Minibinder design against a Bacteroidota cupin protein

The target was a cupin domain-containing protein from Bacteroidota, possibly just one domain of the full protein.

Target sequence: MKALGIISLLLSLISLQSSGQTAKSFDPAALPKGNKAPESYFKGNVWVYPLAQDSLAYWSIAKVTFEAGAHSNWHTHSGKQVLVITEGTGYLKEHGKSLQILKKGDVVTIQPGVKHWHGATPESGFVQVVMNPEIKNGVVTWLERVSDEEYQSKE

The site lay mostly on beta strands, with valines, a methionine and aromatic side chains accompanied by polar and charged residues. The binder was a 74-residue minibinder.

Starting binder sequence: MKRKRYKLIIEADGEVLEFYFGDDGDSMSLDLKDLDDGEIEISMTQRDKNGKIKEDKTVKPKKPIRISVEEVEE

Predicted structure:
């Protein structure tokens, strides 16, 4: 093992500089929950931890944690939204489609303008990495609250 | 090398896919689609500041995937 390689690994492990590059990775499982999301747009406790945002490229990436039973209002996005499920079990409901159950490792891309909601099941928390690669025209348009009947219908 | 502040890393099927984005005037679009056969379609399009395609890539690795984001030294 080269001495330079060993030094780079050690520096990376202590979060200092490495040989030519120091990168700080964001492992979603190791990150805190972040800030509580506004109750006007969610039922239950939802937490958002920003991972990346680039105003010039109009990108954002965040870890979003839904506690059991928590879910969003109906909403749309002006660009695509990509979800990667990192923990737990949750729902995605797109208007006009059957409810989807999402589990760790699942991915979904929601197309621009598609009305949807997502959240945790009543029994399990739900953690997702949310990527919004095209936010030039705004990130989200919030719509009506999802009723308890809709949430519990699993339809 | 333009300023790329972030590296999106998708690990799947023994492969590591790296996508860079940041303050360089370029834009990047990403689409992940479950293909119902155990594969995920990953599509990436990078455009310059005028919207012209610089790179357009599609791969179909098998599940599962892992995703992470790293800050890149400026």

Every structure and outcome described here came from prediction, and nothing was measured. Each mutant was made from, and compared with, the best design so far, called the reference. All swaps were in the binder, and the starting design served as the first reference.

1. Leu32Gln + Glu71Asp changed two strands. Leu32, in strand 3, lay against target Val82 and Val107 and made a backbone hydrogen bond to target Thr109, while Glu71, in strand 6, grazed target Thr22 and Ala23. The mutant ranked far worse and could not be placed reliably. A polar amide facing two valines was the likelier cause, though the swaps were not separated.

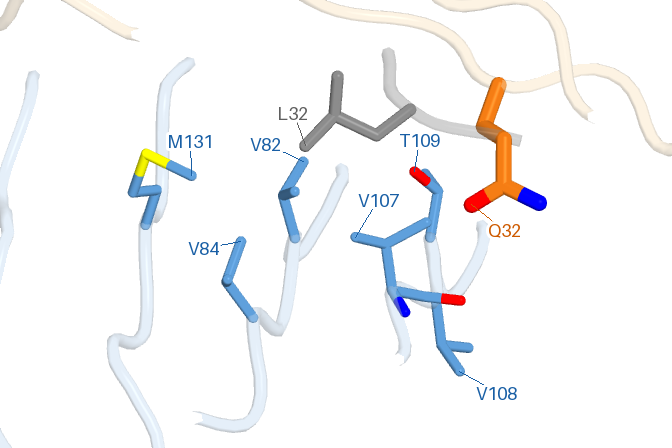
Leu32Gln, with the old side chain in gray, the new one in orange, and target residues including Val82, Val107 and Thr109 in blue. In every panel, a dashed line is a polar contact in that particular model; only those that persist from model to model count as bonds in the text.

2. Leu30Glu replaced a strand 3 leucine that rested on target Trp59 and Met131. The swap was predicted to destabilize the complex severely. No dependable binding arrangement emerged, probably because burying a carboxylate against these nonpolar side chains would strip away its water without compensation.

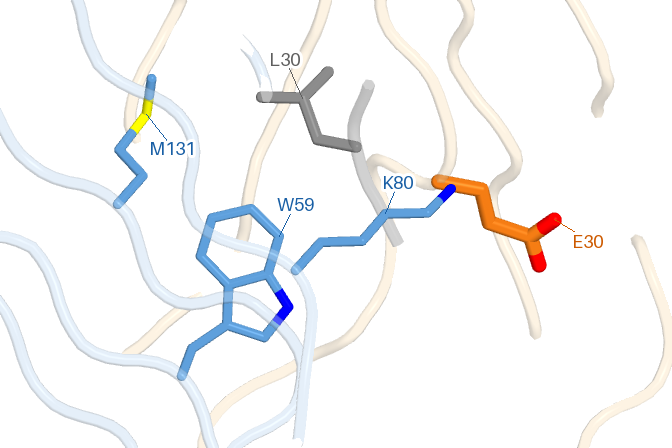
Leu30Glu beside target Trp59, Lys80 and Met131.

3. Tyr6Glu + Lys63Met altered a strand 1 tyrosine touching target Ala52 and a loop lysine that brushed target Gly105 and Asp106. This pair ranked far worse, with its position on the target uncertain. Trading the ring for a charge may have hurt, as may removing a positive charge near target Asp106.

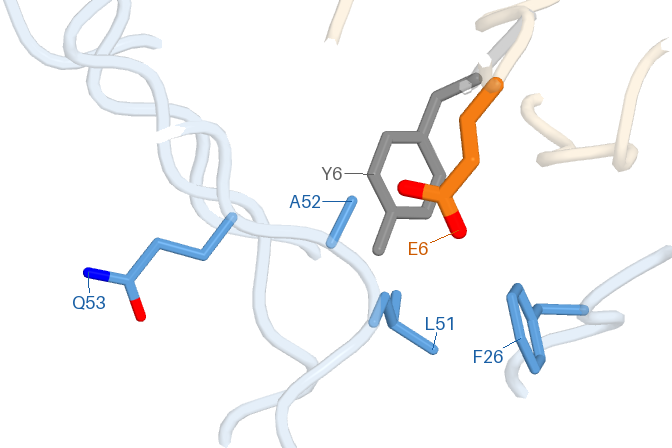
Tyr6Glu near target Phe26, Leu51, Ala52 and Gln53.

4. Ser29Glu + Ser68Asp made two serines acidic. Ser29, in strand 3, hydrogen-bonded to target Glu134, and Ser68, in strand 6, lightly touched target Phe26. The prediction was a much less stable complex, without a trustworthy geometry. Repulsion between the new glutamate and target Glu134 was plausible, but either swap could have contributed.

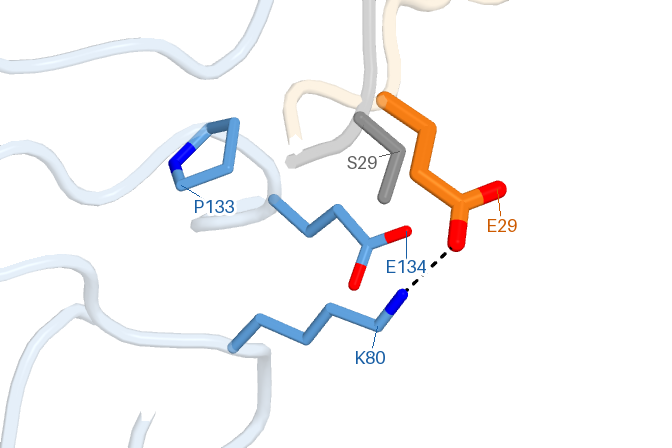
Ser29Glu with target Lys80, Pro133 and Glu134.

5. Asp24Tyr put an aromatic ring at a loop position that had no consistent contact with the target. The mutant ranked worse, and its placement was unreliable. The contacts did not explain the loss.

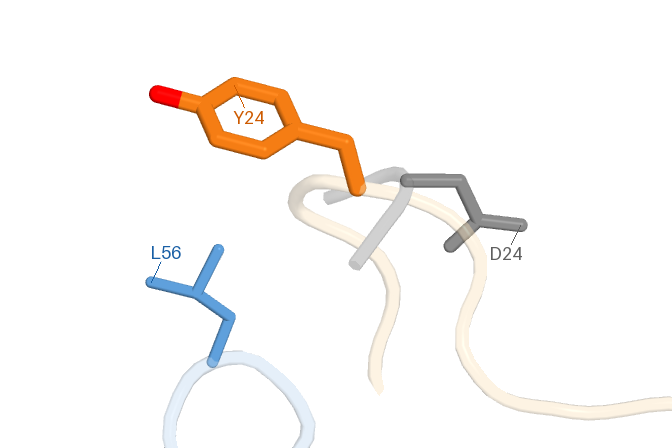
Asp24Tyr next to target Leu56.

6. Ser29Ile + Val69Ile replaced the serine bonded to target Glu134 and enlarged a strand 6 valine seated against target Phe26 and Ile61. Together they ranked far worse and left the interface unresolved. Loss of the hydroxyl, crowding by the extra carbon at binder position 69, or both could have been responsible.

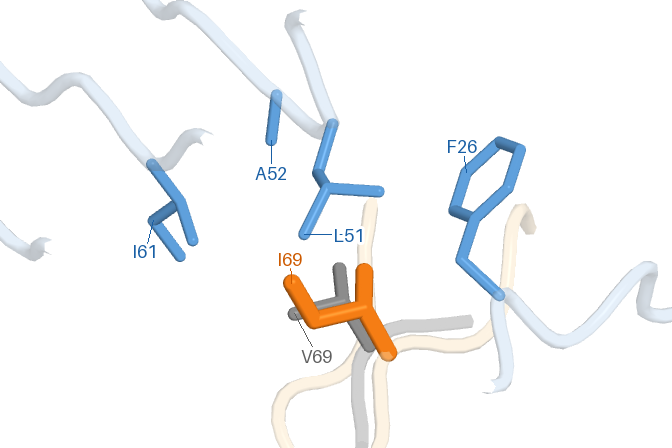
Val69Ile among target Phe26, Leu51, Ala52 and Ile61.

7. Ile40Val trimmed one carbon from a strand 4 residue in contact with target Val107. It ranked better and became the reference. Val40 only skimmed that valine, but binder Asp34 now leaned on it and hydrogen-bonded to its backbone. Binder Lys63 gained a hydrogen bond to the backbone of target Gly105, while binder Leu8 lost contact with target Trp59. The smaller side chain may have let its neighbors settle closer to the target.

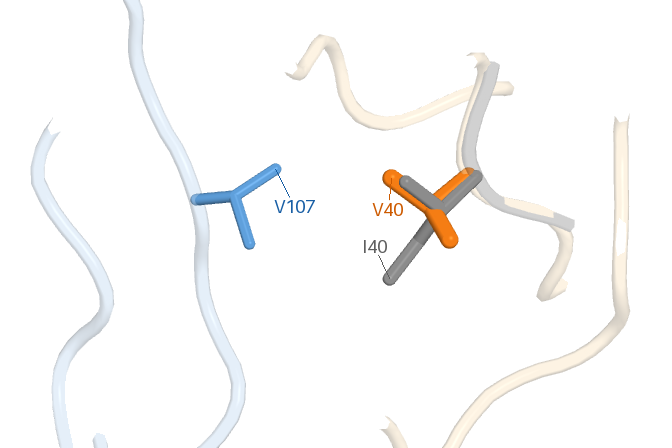
Ile40Val and target Val107.

8. Phe21Leu + Pro64Leu changed two loop residues, of which Phe21 lay against target Trp59 and Pro64 had no regular target partner. The pair was predicted to destabilize the complex greatly, and no new contacts could be assigned. The ring contact or the proline's restraint on the backbone might have mattered, and this mutant could not distinguish them.

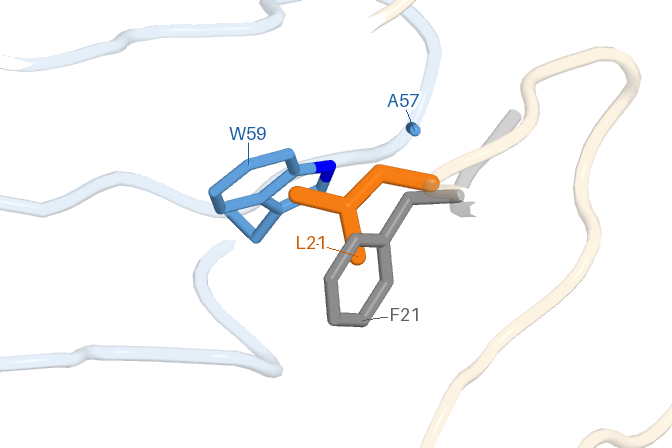
Phe21Leu near target Ala57 and Trp59.

9. Lys4Arg kept the positive charge of a loop residue in marginal contact with target Asp54. The ranking hardly moved, and the swap was not kept. Arg4 found no lasting partner, and the binder shifted. Its Tyr6, Leu8 and Glu70 gained contacts with target Asp54, Trp59 and Ala23, respectively, while its Arg3 lost a salt bridge to target Asp54 and contact with target Leu56. Gains and losses apparently balanced.

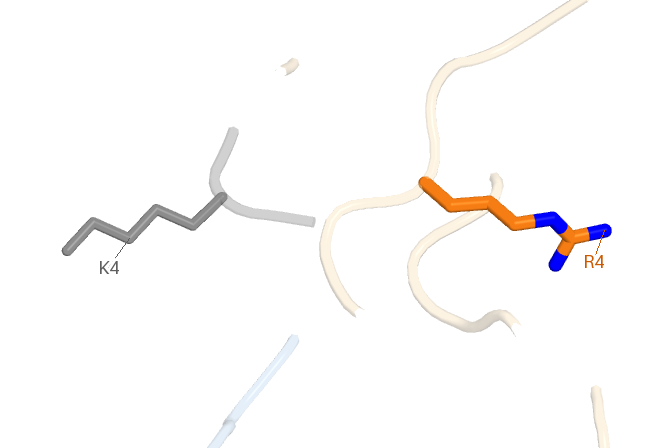
Close-up of Lys4Arg in the binder.

10. Ser29His replaced the strand 3 serine, which in this reference hydrogen-bonded to target Lys80. The mutant ranked far worse, with no credible docking. Since the glutamate and isoleucine mutants had also fared badly, the position probably suited a small hydrogen-bonding side chain, although only histidine was tested alone.

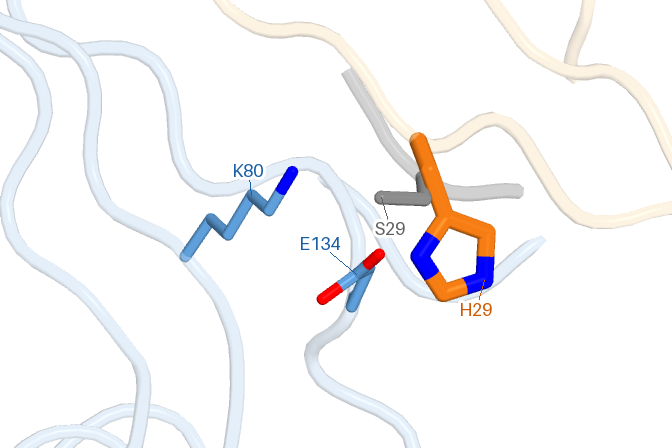
Ser29His beside target Lys80 and Glu134.

11. Asp31Thr removed a strand 3 carboxylate that formed a salt bridge with target Lys80. The aspartate also touched and hydrogen-bonded to target Thr109. Strong destabilization was predicted, and the binder's location became uncertain. Threonine could still offer a hydrogen bond, so the missing charge pair was a likely cause.

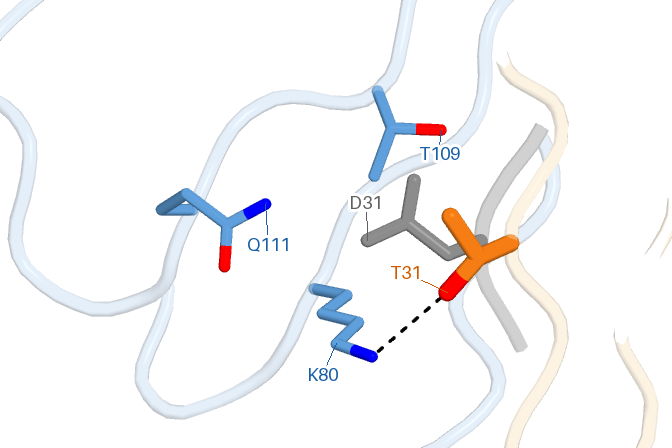
Asp31Thr with target Lys80, Thr109 and Gln111.

12. Gly22Pro + Asp26Glu altered the loop before strand 3, where Gly22 just reached target Ala57 and Asp26 had no persistent contact. This mutant ranked far better, and both swaps entered the reference. Pro22 nestled against target Ala57 and Trp59, whereas Glu26 remained without a partner. Binder Tyr6 and Phe21 gained contact with target Asp54, and binder Leu8 returned to target Trp59. Proline may have stiffened the loop while adding nonpolar surface, but its share of the gain was not isolated.

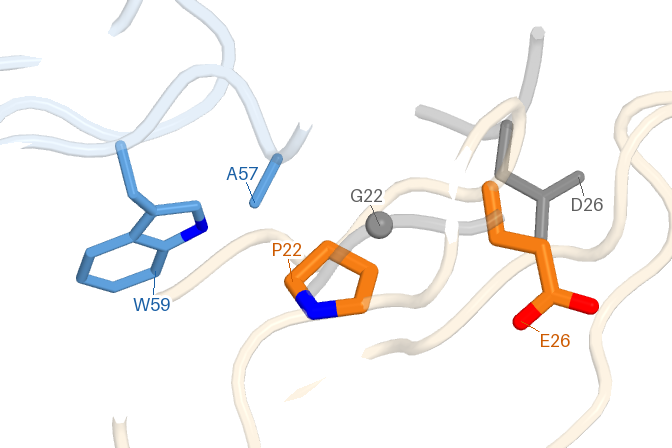
Gly22Pro + Asp26Glu with target Ala57 and Trp59.

13. Asp34Asn neutralized a strand 3 residue that sat near the like charge of target Asp106, touched target Val107 and hydrogen-bonded to that valine's backbone. It ranked far worse. Asn34 held no steady contact, the binder moved, and its Tyr6 and Phe21 lost target Asp54 and Ala57, respectively. The carboxylate's hydrogen bond was perhaps worth more than any relief from repulsion.

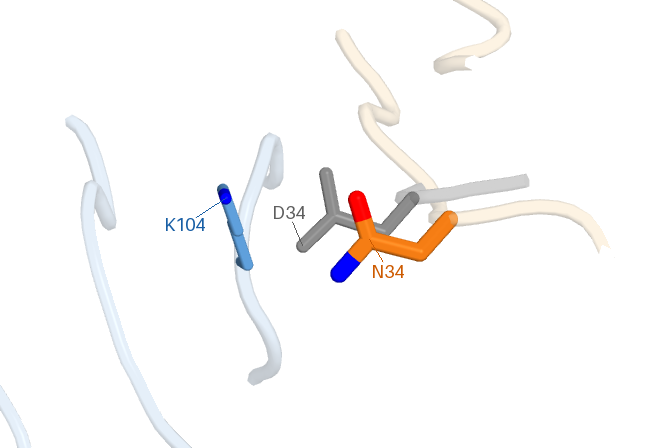
Asp34Asn and target Lys104.

14. Ile67Gln changed a strand 6 isoleucine that lay among target Val84, Val129 and Met131. The swap was predicted to destabilize the complex sharply, leaving no well-defined interface. Those nonpolar side chains probably gave the amide little to replace its hydrogen bonds with water.

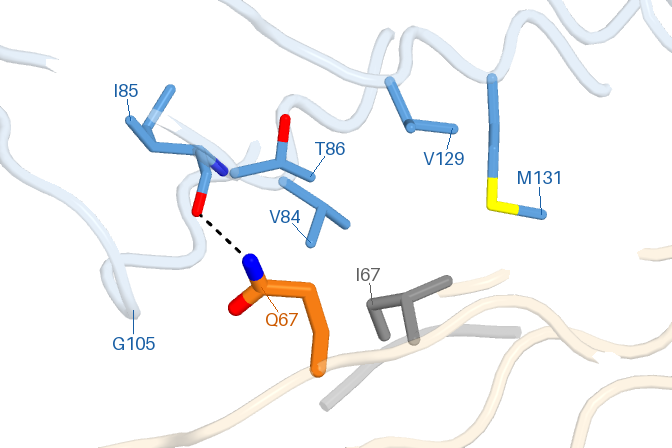
Ile67Gln among target residues including Val84, Val129 and Met131.

15. Tyr6Phe + Phe21Glu removed a hydroxyl from strand 1 and put a charge in the loop. Tyr6 touched target Ala52 and Asp54, and Phe21 touched both of these as well as target Ala57, Trp59 and Ile61. The result ranked far worse and could not be positioned with confidence. Glutamate in largely hydrophobic surroundings seemed the greater liability, though neither swap was tried alone.

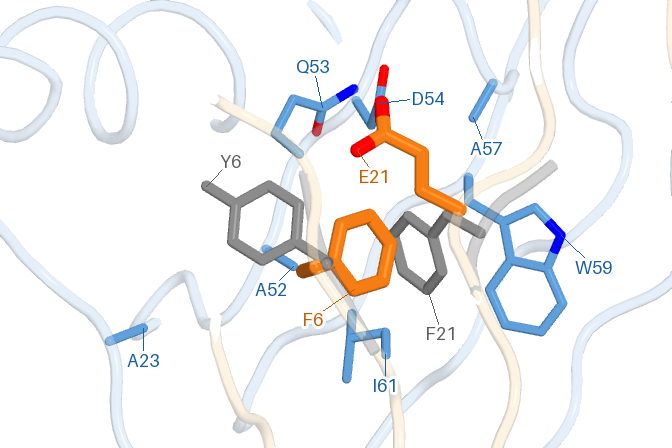
Tyr6Phe + Phe21Glu near target residues including Ala52, Asp54, Trp59 and Ile61.

16. Phe21Leu, now on its own, replaced the ring that spanned target Ala52, Asp54, Ala57, Trp59 and Ile61. It was predicted to stabilize the complex and was carried forward. Leu21 kept only target Trp59 and Ile61. Binder Tyr6 traded target Asp54 for Trp59, and binder Pro22 gave up target Ala57 while gaining a backbone hydrogen bond to the tryptophan. Binder Leu8 lost the tryptophan, and binder Asp23 came near the like charge of target Asp54. A smaller hydrophobe may have let the loop fit better around target Trp59. Mutant 8's loss therefore probably reflected Pro64Leu, the earlier loop sequence, or both.

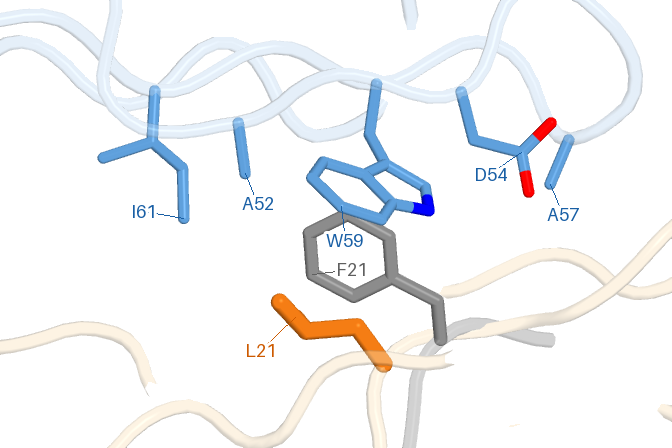
Phe21Leu with target Ala52, Asp54, Ala57, Trp59 and Ile61.

17. Asp24Tyr recurred, this time with the loop aspartate resting against target Leu56. It ranked about level with the reference and was not adopted. Tyr24 made the same contact. The contrast with mutant 5 suggested that this swap's effect depended on the rest of the binder.

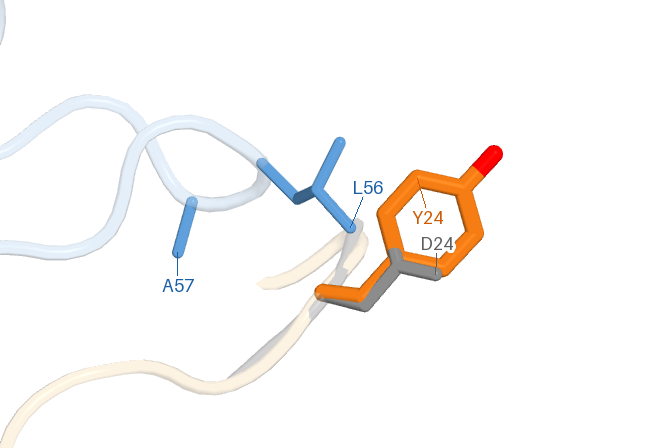
Asp24Tyr beside target Leu56 and Ala57.

18. Arg66Lys exchanged a strand 6 arginine that formed a salt bridge with target Asp27. Predicted stability was essentially unchanged, so the reference stood. Lys66 preserved the bridge, suggesting that either positive side chain could serve.

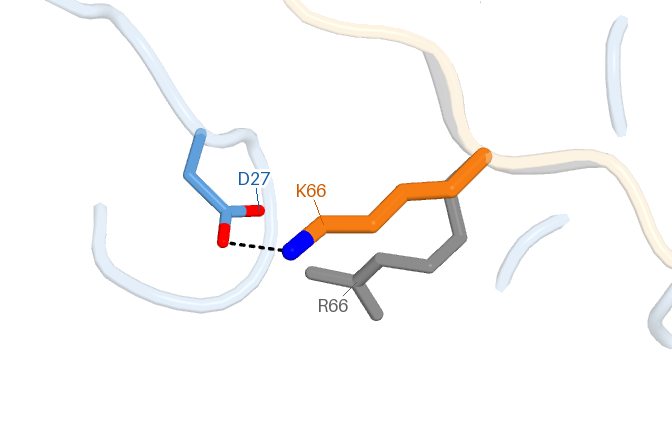
Arg66Lys and target Asp27.

19. Asp24Met placed a flexible nonpolar chain where the loop aspartate touched target Leu56. The mutant ranked about the same, and aspartate was retained. Met24 also met that leucine, while binder Val69 lost contact with target Leu51. As with tyrosine, extra hydrophobic surface here appeared to bring no net benefit.

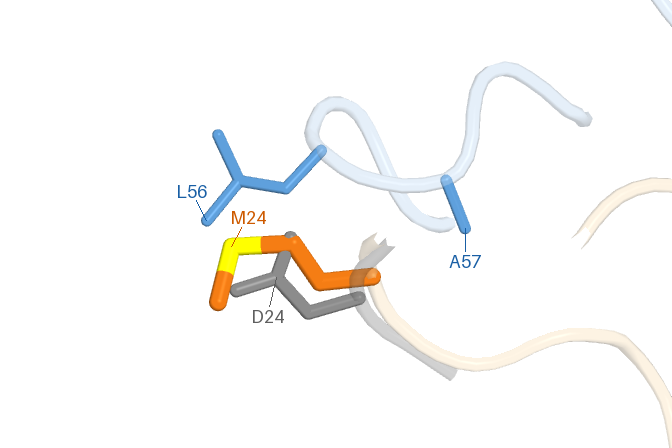
Asp24Met near target Leu56 and Ala57.

The best design overall was mutant 16, carrying Phe21Leu + Gly22Pro + Asp26Glu + Ile40Val. It ranked far better than the start, and its interface was predicted with confidence.

Final binder sequence: MKRKRYKLIIEADGEVLEFYLPDDGESMSLDLKDLDDGEVEISMTQRDKNGKIKEDKTVKPKKPIRISVEEVEE

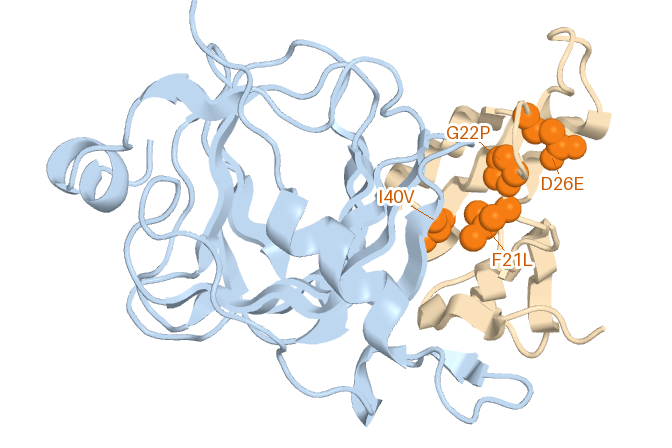
The final complex, with the target in pale blue, the binder in pale orange and side chains differing from the start as orange spheres.

The predictions favored a hydrophobic center, with binder Leu30, Leu32 and Ile67 covering target Val82, Val84, Val107 and Met131. Every mutant that made one of these binder residues polar or charged ranked far worse. Strand 6 extended the interface through Val69 against target Phe26, Leu51 and Ile61, backbone hydrogen bonds to target Lys24 and Phe26, and a salt bridge from position 66 to target Asp27, for which arginine or lysine sufficed.

The favored polar contacts on strand 3 were specific: a small Ser29 near target Glu134 or Lys80, Asp31 paired with target Lys80 and Thr109, and Asp34 bonded to the backbone of target Val107. Enlarging the serine or neutralizing either aspartate was best avoided, even where a like charge lay nearby.

Around target Trp59, the predictions preferred the binder loop carrying Pro22 and Glu26 and, within that loop, leucine over phenylalanine at position 21. Beside target Val107, they preferred valine over isoleucine at binder position 40. Both positions thus suited a slightly smaller side chain that stayed hydrophobic, whereas added bulk at binder position 24 earned nothing.